User: How can a nanobody grip a site where exposed nonpolar side chains, which favor burial, lie among charged groups and bare backbone that need polar partners? The target is a FaeA/PapI family transcriptional regulator from Escherichia.

Target sequence: MKKNHSLIVRFLIAKKNIGVDNVSTREIADSIELTIYQARQQLEYLCQYGVVERISTERGRPTMWRIPC

Starting nanobody: QVQLQESGGGLVQAGGSLRLSCAASGRTSSIHNMGWFRQAPGKEREFVAAINLPIGVTYDADSVKGRFAISRDNAKNTVYLQMNSLKPEDTAVYYCAASESPWFTIPEEWYDYWGQGTQVTVSS

Predicted structure:
């Protein structure tokens, strides 16, 4: 959903402005009232088109996301 | 390789509206992101709004949130900036910019191409 895409971008930029570059799928989902599954689907689509970046994580750690620049 | 031409600037009274256009020509298929920046006299150029051309995701600066909206045409070679509820502090030269980067970009250093700018003046 295009509205959800813009909400995700706004949330990530707001987090970056307070010094938090990397945000988990769970926190993003909670912020815009999606399930973790729905949020992951949206984030992977945005990542495919370069809007957000998936951050490689160690095993057992949640996937993190950021605005790439 | 890519040329950008802004239009639609002018003089408008406070509370009024204006729509800026930016037409891209040349190798436009290489452009992934377009944005608007503005520069008031004696100030540094600042970000206004950006759009990811392939999927239409947008972001606007807090200073214009709710008042300005960036959009694109179907051919993805023209972007618009709809400016509503204009204030004297919106007075600036507005620049269109475009990036070949596949990444969604806000910092001006990531934009490869720039227009010459269009003056917007908001009278009180």

Expert: It has to cover the nonpolar surface without stranding those polar groups. Initially, the binder's CDR2 lies against the target's helices, while CDR3 reaches the loop residues G50 and V51 and the end of the chain. Numbering is sequential along each chain, with no antibody scheme. All structures and binding effects here are computed, not measured.

User: Taking the best design so far as the parent each time, what does the binder mutation I55T do?

Expert: Predicted binding is reduced. In CDR2, I55 rests against the target's Y45, Y49 and V51, whereas the threonine variant has no reliable pose. A shorter, more polar side chain probably fits this aromatic patch less well.

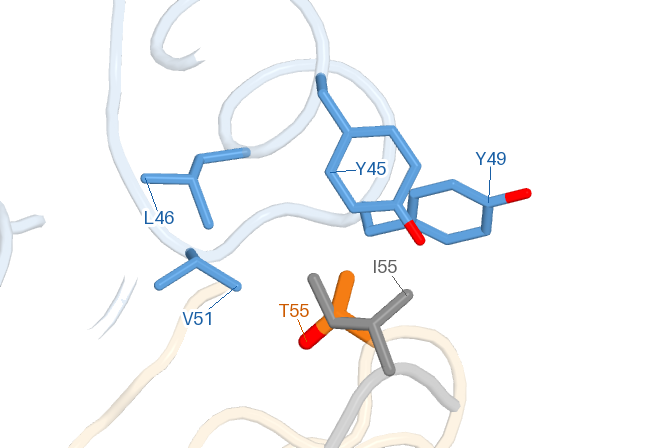
I55T beside target Y45, L46, Y49 and V51, with the old side chain gray, the new one orange and target residues blue. In every panel, a dashed line is a polar contact in that particular model; the description keeps to bonds found in a majority of the models.

User: What about I106S, in CDR3?

Expert: This reduces predicted binding. The parent's I106 meets the target's I13, one hydrocarbon against another, and with serine the complex cannot be placed confidently. Losing that nonpolar cover is the likely cost.

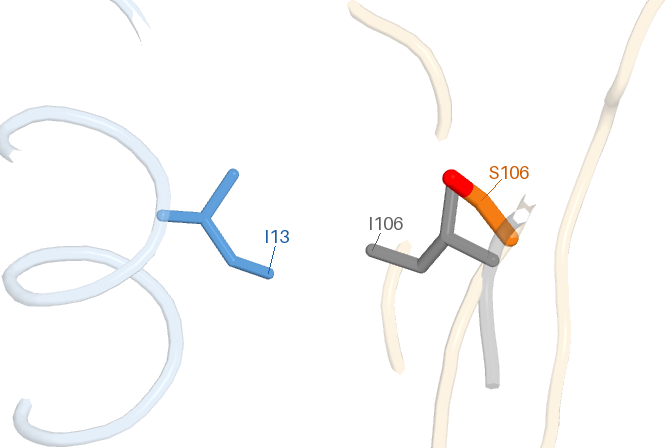
I106S with target I13.

User: And V57S?

Expert: Predicted binding is sharply reduced. V57 of CDR2 nestles among the target's H5, V9 and V51. The variant yields no dependable pose, but serine presumably fills this largely nonpolar space poorly.

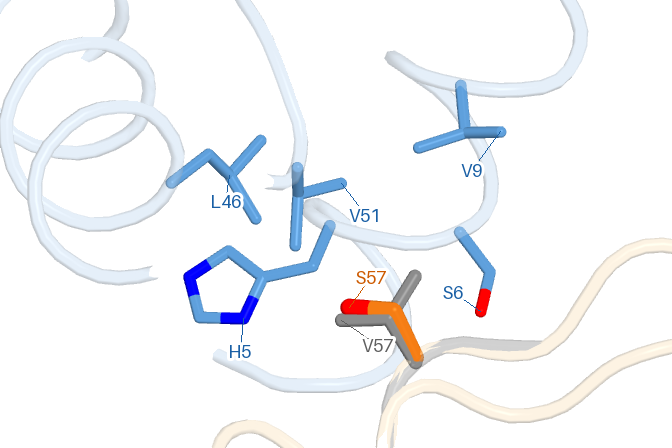
V57S laid onto the parent's pose, with target H5, S6, V9, L46 and V51.

User: How does P107F fare?

Expert: It leaves predicted binding essentially unchanged. P107 in CDR3 touches the target's C69, and phenylalanine keeps that contact while also reaching K16. The extra surface brings no evident gain, so the parent keeps proline.

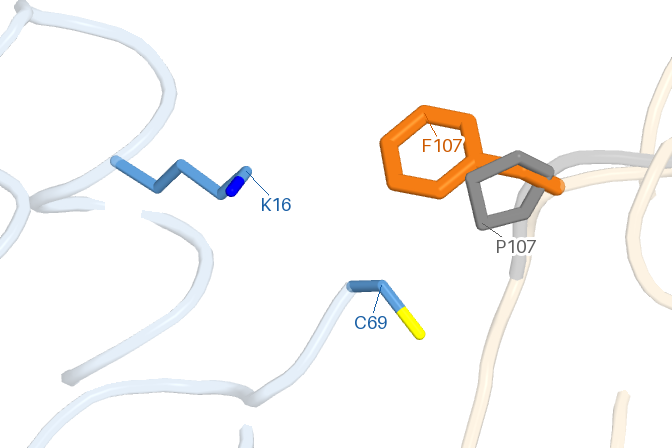
P107F with target K16 and C69.

User: What happens with F104Y?

Expert: Predicted binding is greatly reduced. F104 in CDR3 forms a backbone-to-backbone hydrogen bond with the target's G50 and lies against V51. Tyrosine adds only a hydroxyl, yet the pose becomes uncertain, suggesting little tolerance for polarity or extra length.

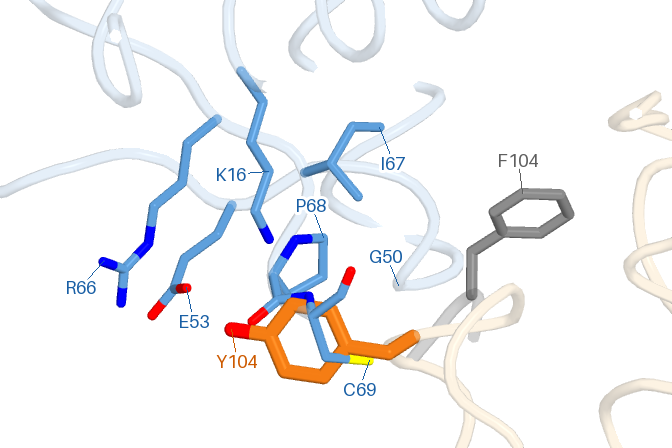
F104Y laid onto the parent's pose, with nearby target residues including G50, I67 and P68.

User: And F104R at the same position?

Expert: With arginine, predicted binding is reduced, and no convincing pose emerges. Its backbone could in principle still pair with the target's G50, so the trouble probably lies in putting a flexible, charged side chain where the phenyl ring meets V51.

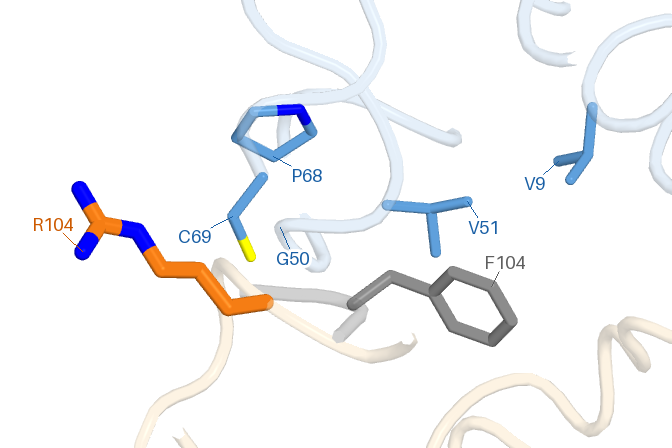
F104R laid onto the parent's pose, with target V9, G50, V51, P68 and C69.

User: What does I55V do?

Expert: It reduces predicted binding and leaves the docking unresolved. Valine is nonpolar and branched like isoleucine, but one carbon shorter. Apparently, being hydrophobic is not enough to fit against the target's Y45, Y49 and V51.

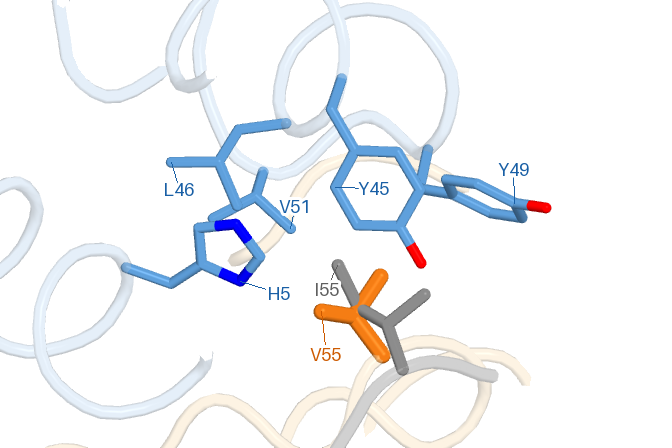
I55V with target H5, Y45, L46, Y49 and V51.

User: What about W110R, in CDR3?

Expert: Predicted binding is improved, and this variant becomes the parent. Arginine lies against the target's C69 as tryptophan does, while the binder's T105 and P107 lose their hold on that residue. These contacts alone do not explain the gain. C69 ends the modelled chain, so a positive charge may suit its terminal carboxylate.

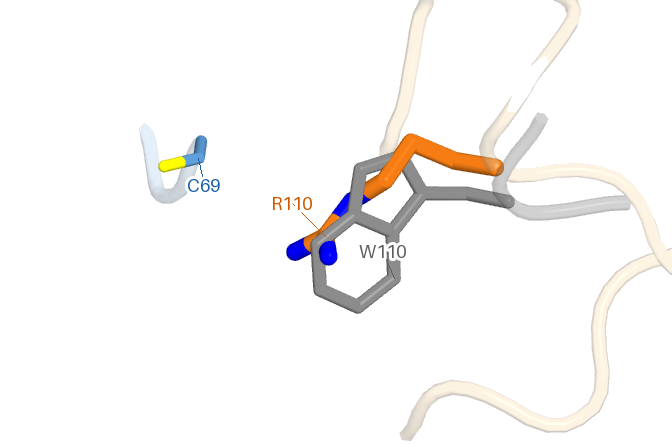
W110R with target C69.

User: How does Y59L compare with that parent?

Expert: Predicted binding is reduced. Y59 of CDR2 spans V9, R10 and I13 on a target helix, and the leucine variant has no trustworthy pose. A broad aromatic ring may cover that surface in a way an aliphatic side chain cannot.

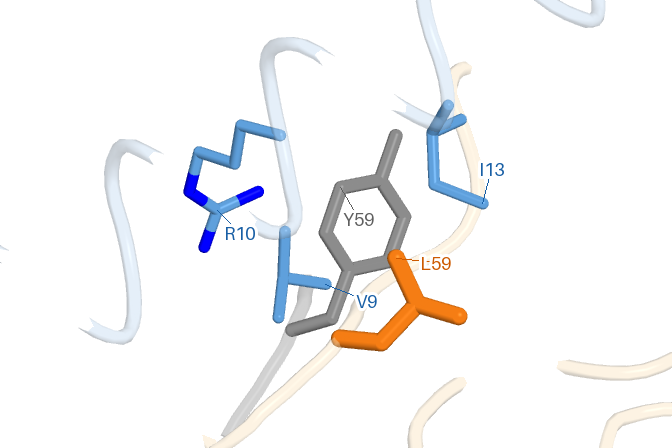
Y59L with target V9, R10 and I13.

User: And S99T?

Expert: Predicted binding stays about the same. Neither serine nor threonine at this CDR3 position makes lasting contact with the target, which fits an added methyl mattering little. S99 remains.

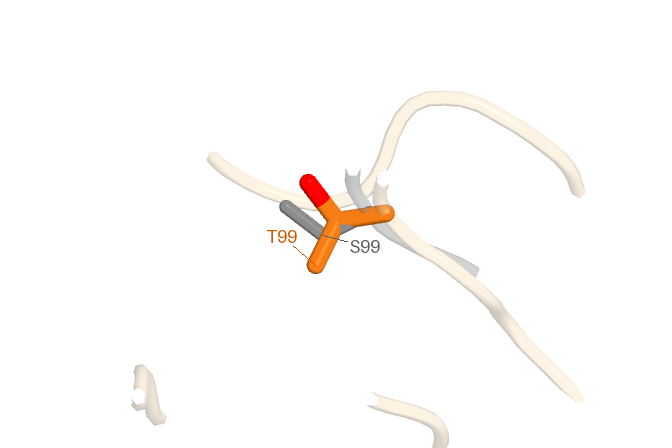
S99T, with no target residue close enough to be drawn.

User: What does P107R do?

Expert: It improves predicted binding, so R107 joins R110 in the parent. Proline only grazes the target's C69 by now, while arginine sits near the target's K16. Like charges should repel, so this contact does not account for the improvement.

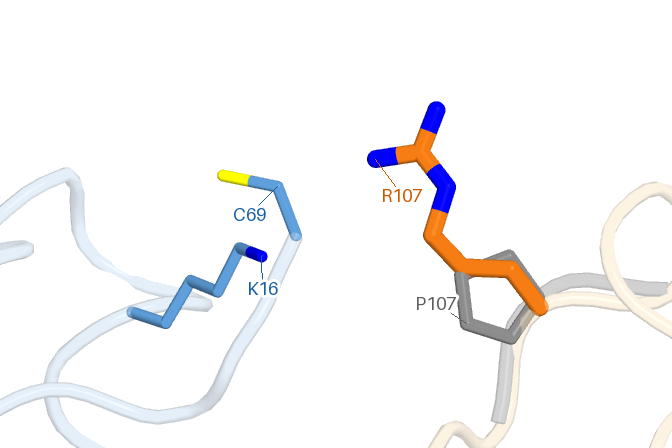
P107R with target K16 and C69.

User: What about R110K?

Expert: Predicted binding is virtually unchanged. In the current parent, R110 donates a hydrogen bond to the backbone of the target's C69, whereas lysine only brushes that residue. The shared positive charge may matter more than this particular bond. Arginine is retained.

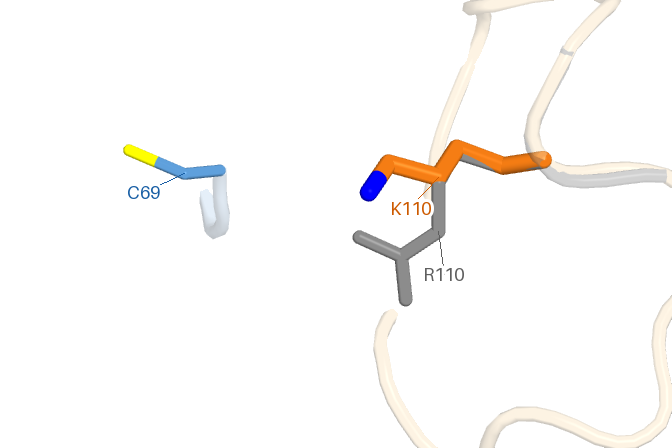
R110K with target C69.

User: How does I55G fare?

Expert: Predicted binding is strongly reduced. The parent's I55 leans on the target's Y45 and Y49, and glycine trades this for a backbone hydrogen bond to Y45. The binder's V57 also leaves target H5 and meets L46. The new bond seems a poor substitute for a fitted side chain.

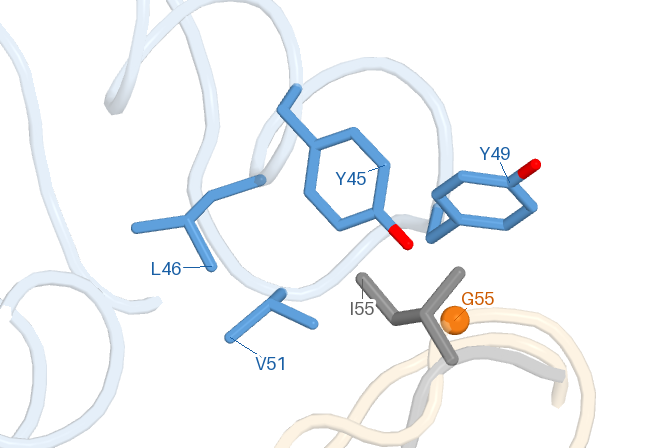
I55G with target Y45, L46, Y49 and V51.

User: And V57Y?

Expert: Here predicted binding is heavily reduced, with no settled pose. Valine sits against the target's H5 and V51, where tyrosine is probably too bulky. Together with the serine result, this points to a space for something compact and nonpolar.

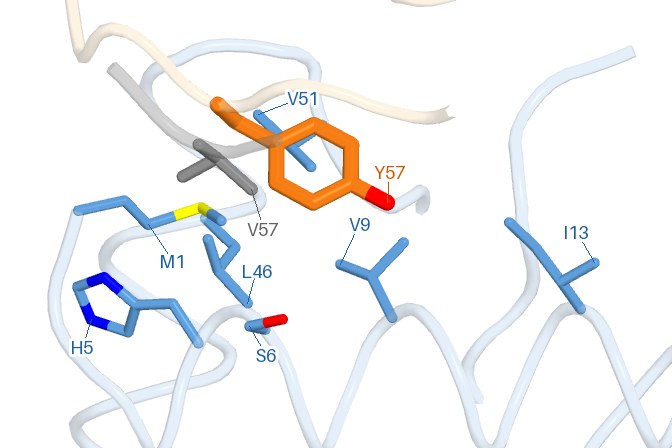
V57Y with nearby target residues including H5, V9, L46 and V51.

User: What happens with I55L?

Expert: The mutation greatly reduces predicted binding. Leucine keeps the contacts with the target's Y45 and Y49 and adds L46, but the binder's V57 loses touch with target V51. Leucine and isoleucine are isomers, so moving the branch point may be enough to disturb the neighboring fit.

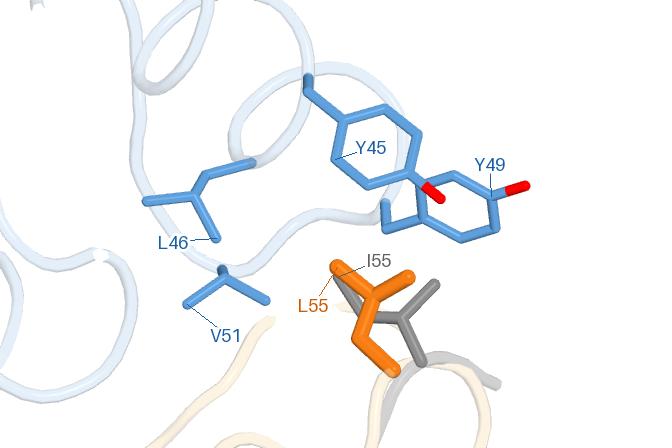
I55L with target Y45, L46, Y49 and V51.

User: What about P102K, in CDR3?

Expert: Predicted binding is improved, and K102 is carried forward with both arginines. Proline skims the target's Y49 and G50, whereas lysine settles against G50. Closer contact or a less constrained backbone could be responsible, and no salt bridge appears that would point to the charge.

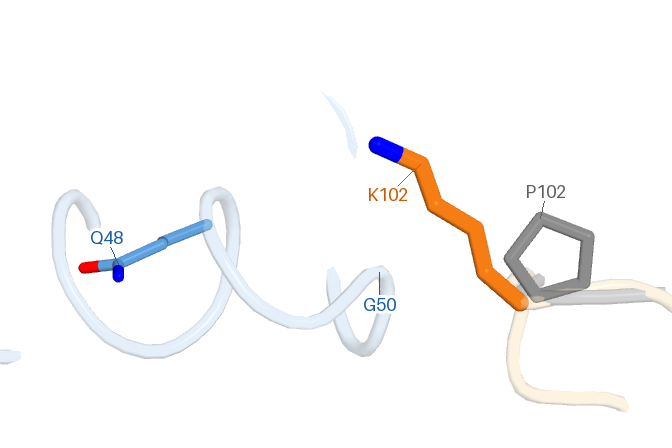
P102K with target Q48 and G50.

User: And Y59M?

Expert: Predicted binding is sharply reduced. Methionine still touches the target's V9 and I13 and reaches I67, but gives up tyrosine's contact with R10. The binder's framework loses contacts with R10 too: the backbone hydrogen bond from D60, the salt bridge from D62 and the packing of K65. Tyrosine may therefore help hold R10 in place for those partners.

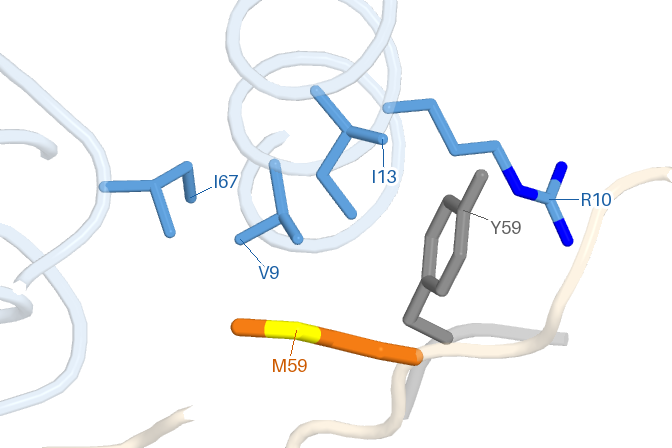
Y59M with target V9, R10, I13 and I67.

User: What does W103Y do?

Expert: It leaves predicted binding about level. W103 in CDR3 covers the target's G50, E53 and P68, and tyrosine keeps G50 and P68. The binder's N52 also loses its hydrogen bond to the backbone of target Y49. A smaller ring seems adequate here, though the parent keeps tryptophan.

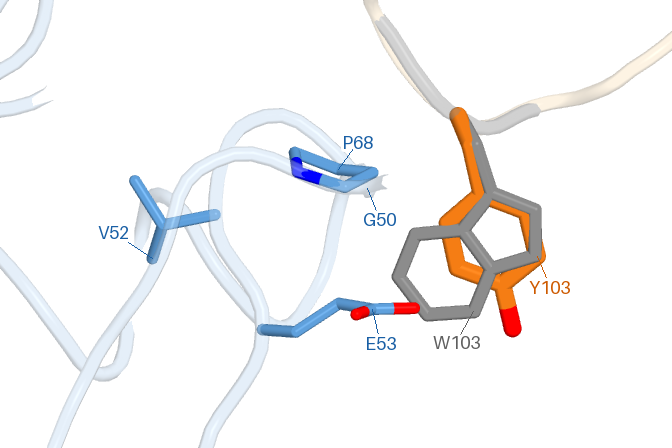
W103Y with target G50, V52, E53 and P68.

User: How about F104E?

Expert: Predicted binding is greatly reduced, and the model cannot place the binder with confidence. In the parent, F104 still bonds to the backbone of the target's G50 and covers V51. Burying a carboxylate there would probably be costly, in keeping with the other polar replacements.

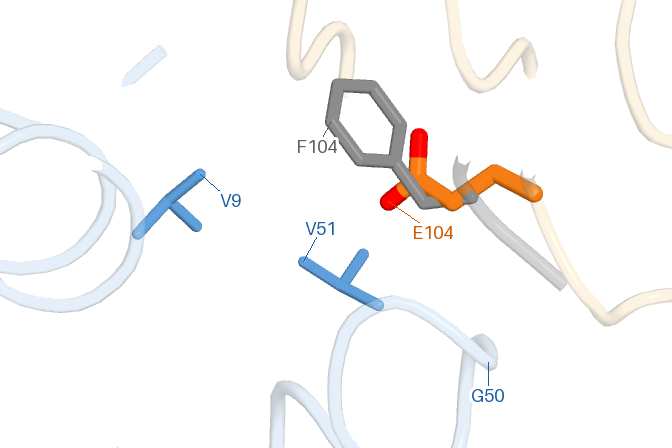
F104E with target V9, G50 and V51.

User: Which design is best overall?

Expert: The one carrying P102K+P107R+W110R. Its predicted binding is greatly improved over the start, and its interface is modelled with confidence. In this complex, both R107 and R110 hydrogen-bond to the backbone of the target's C69, which offers a possible reason for the benefit of P107R.

Final nanobody: QVQLQESGGGLVQAGGSLRLSCAASGRTSSIHNMGWFRQAPGKEREFVAAINLPIGVTYDADSVKGRFAISRDNAKNTVYLQMNSLKPEDTAVYYCAASESKWFTIREERYDYWGQGTQVTVSS

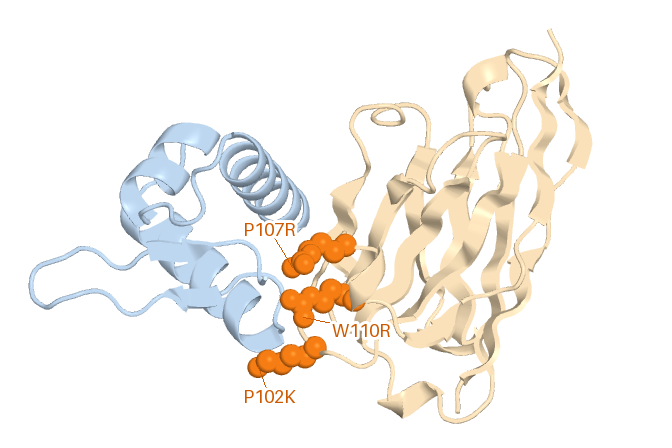
The whole final complex, with the target pale blue, the binder pale orange and the side chains that differ from the start as orange spheres.

User: What does this target want from a binder?

Expert: The predictions favor a closely fitted nonpolar core. That means isoleucine at binder position 55 against the target's Y45 and Y49, a compact valine at 57 against H5 and V51, phenylalanine at 104 over V51 with its backbone paired to G50, and isoleucine at 106 against I13. Tyrosine at 59 covers the target's V9, R10 and I13, while the binder's D60 and D62 form salt bridges with R10.

Around that core, they favor lysine at 102, arginine at 107, and arginine or lysine at 110 near the target's chain end. Position 103 accepts tryptophan or tyrosine, and 99 accepts serine or threonine.

They argue against polar or charged replacements in the core, against shrinking or rebranching I55, against a bulky residue at 57, and against exchanging the ring of Y59 for an aliphatic chain.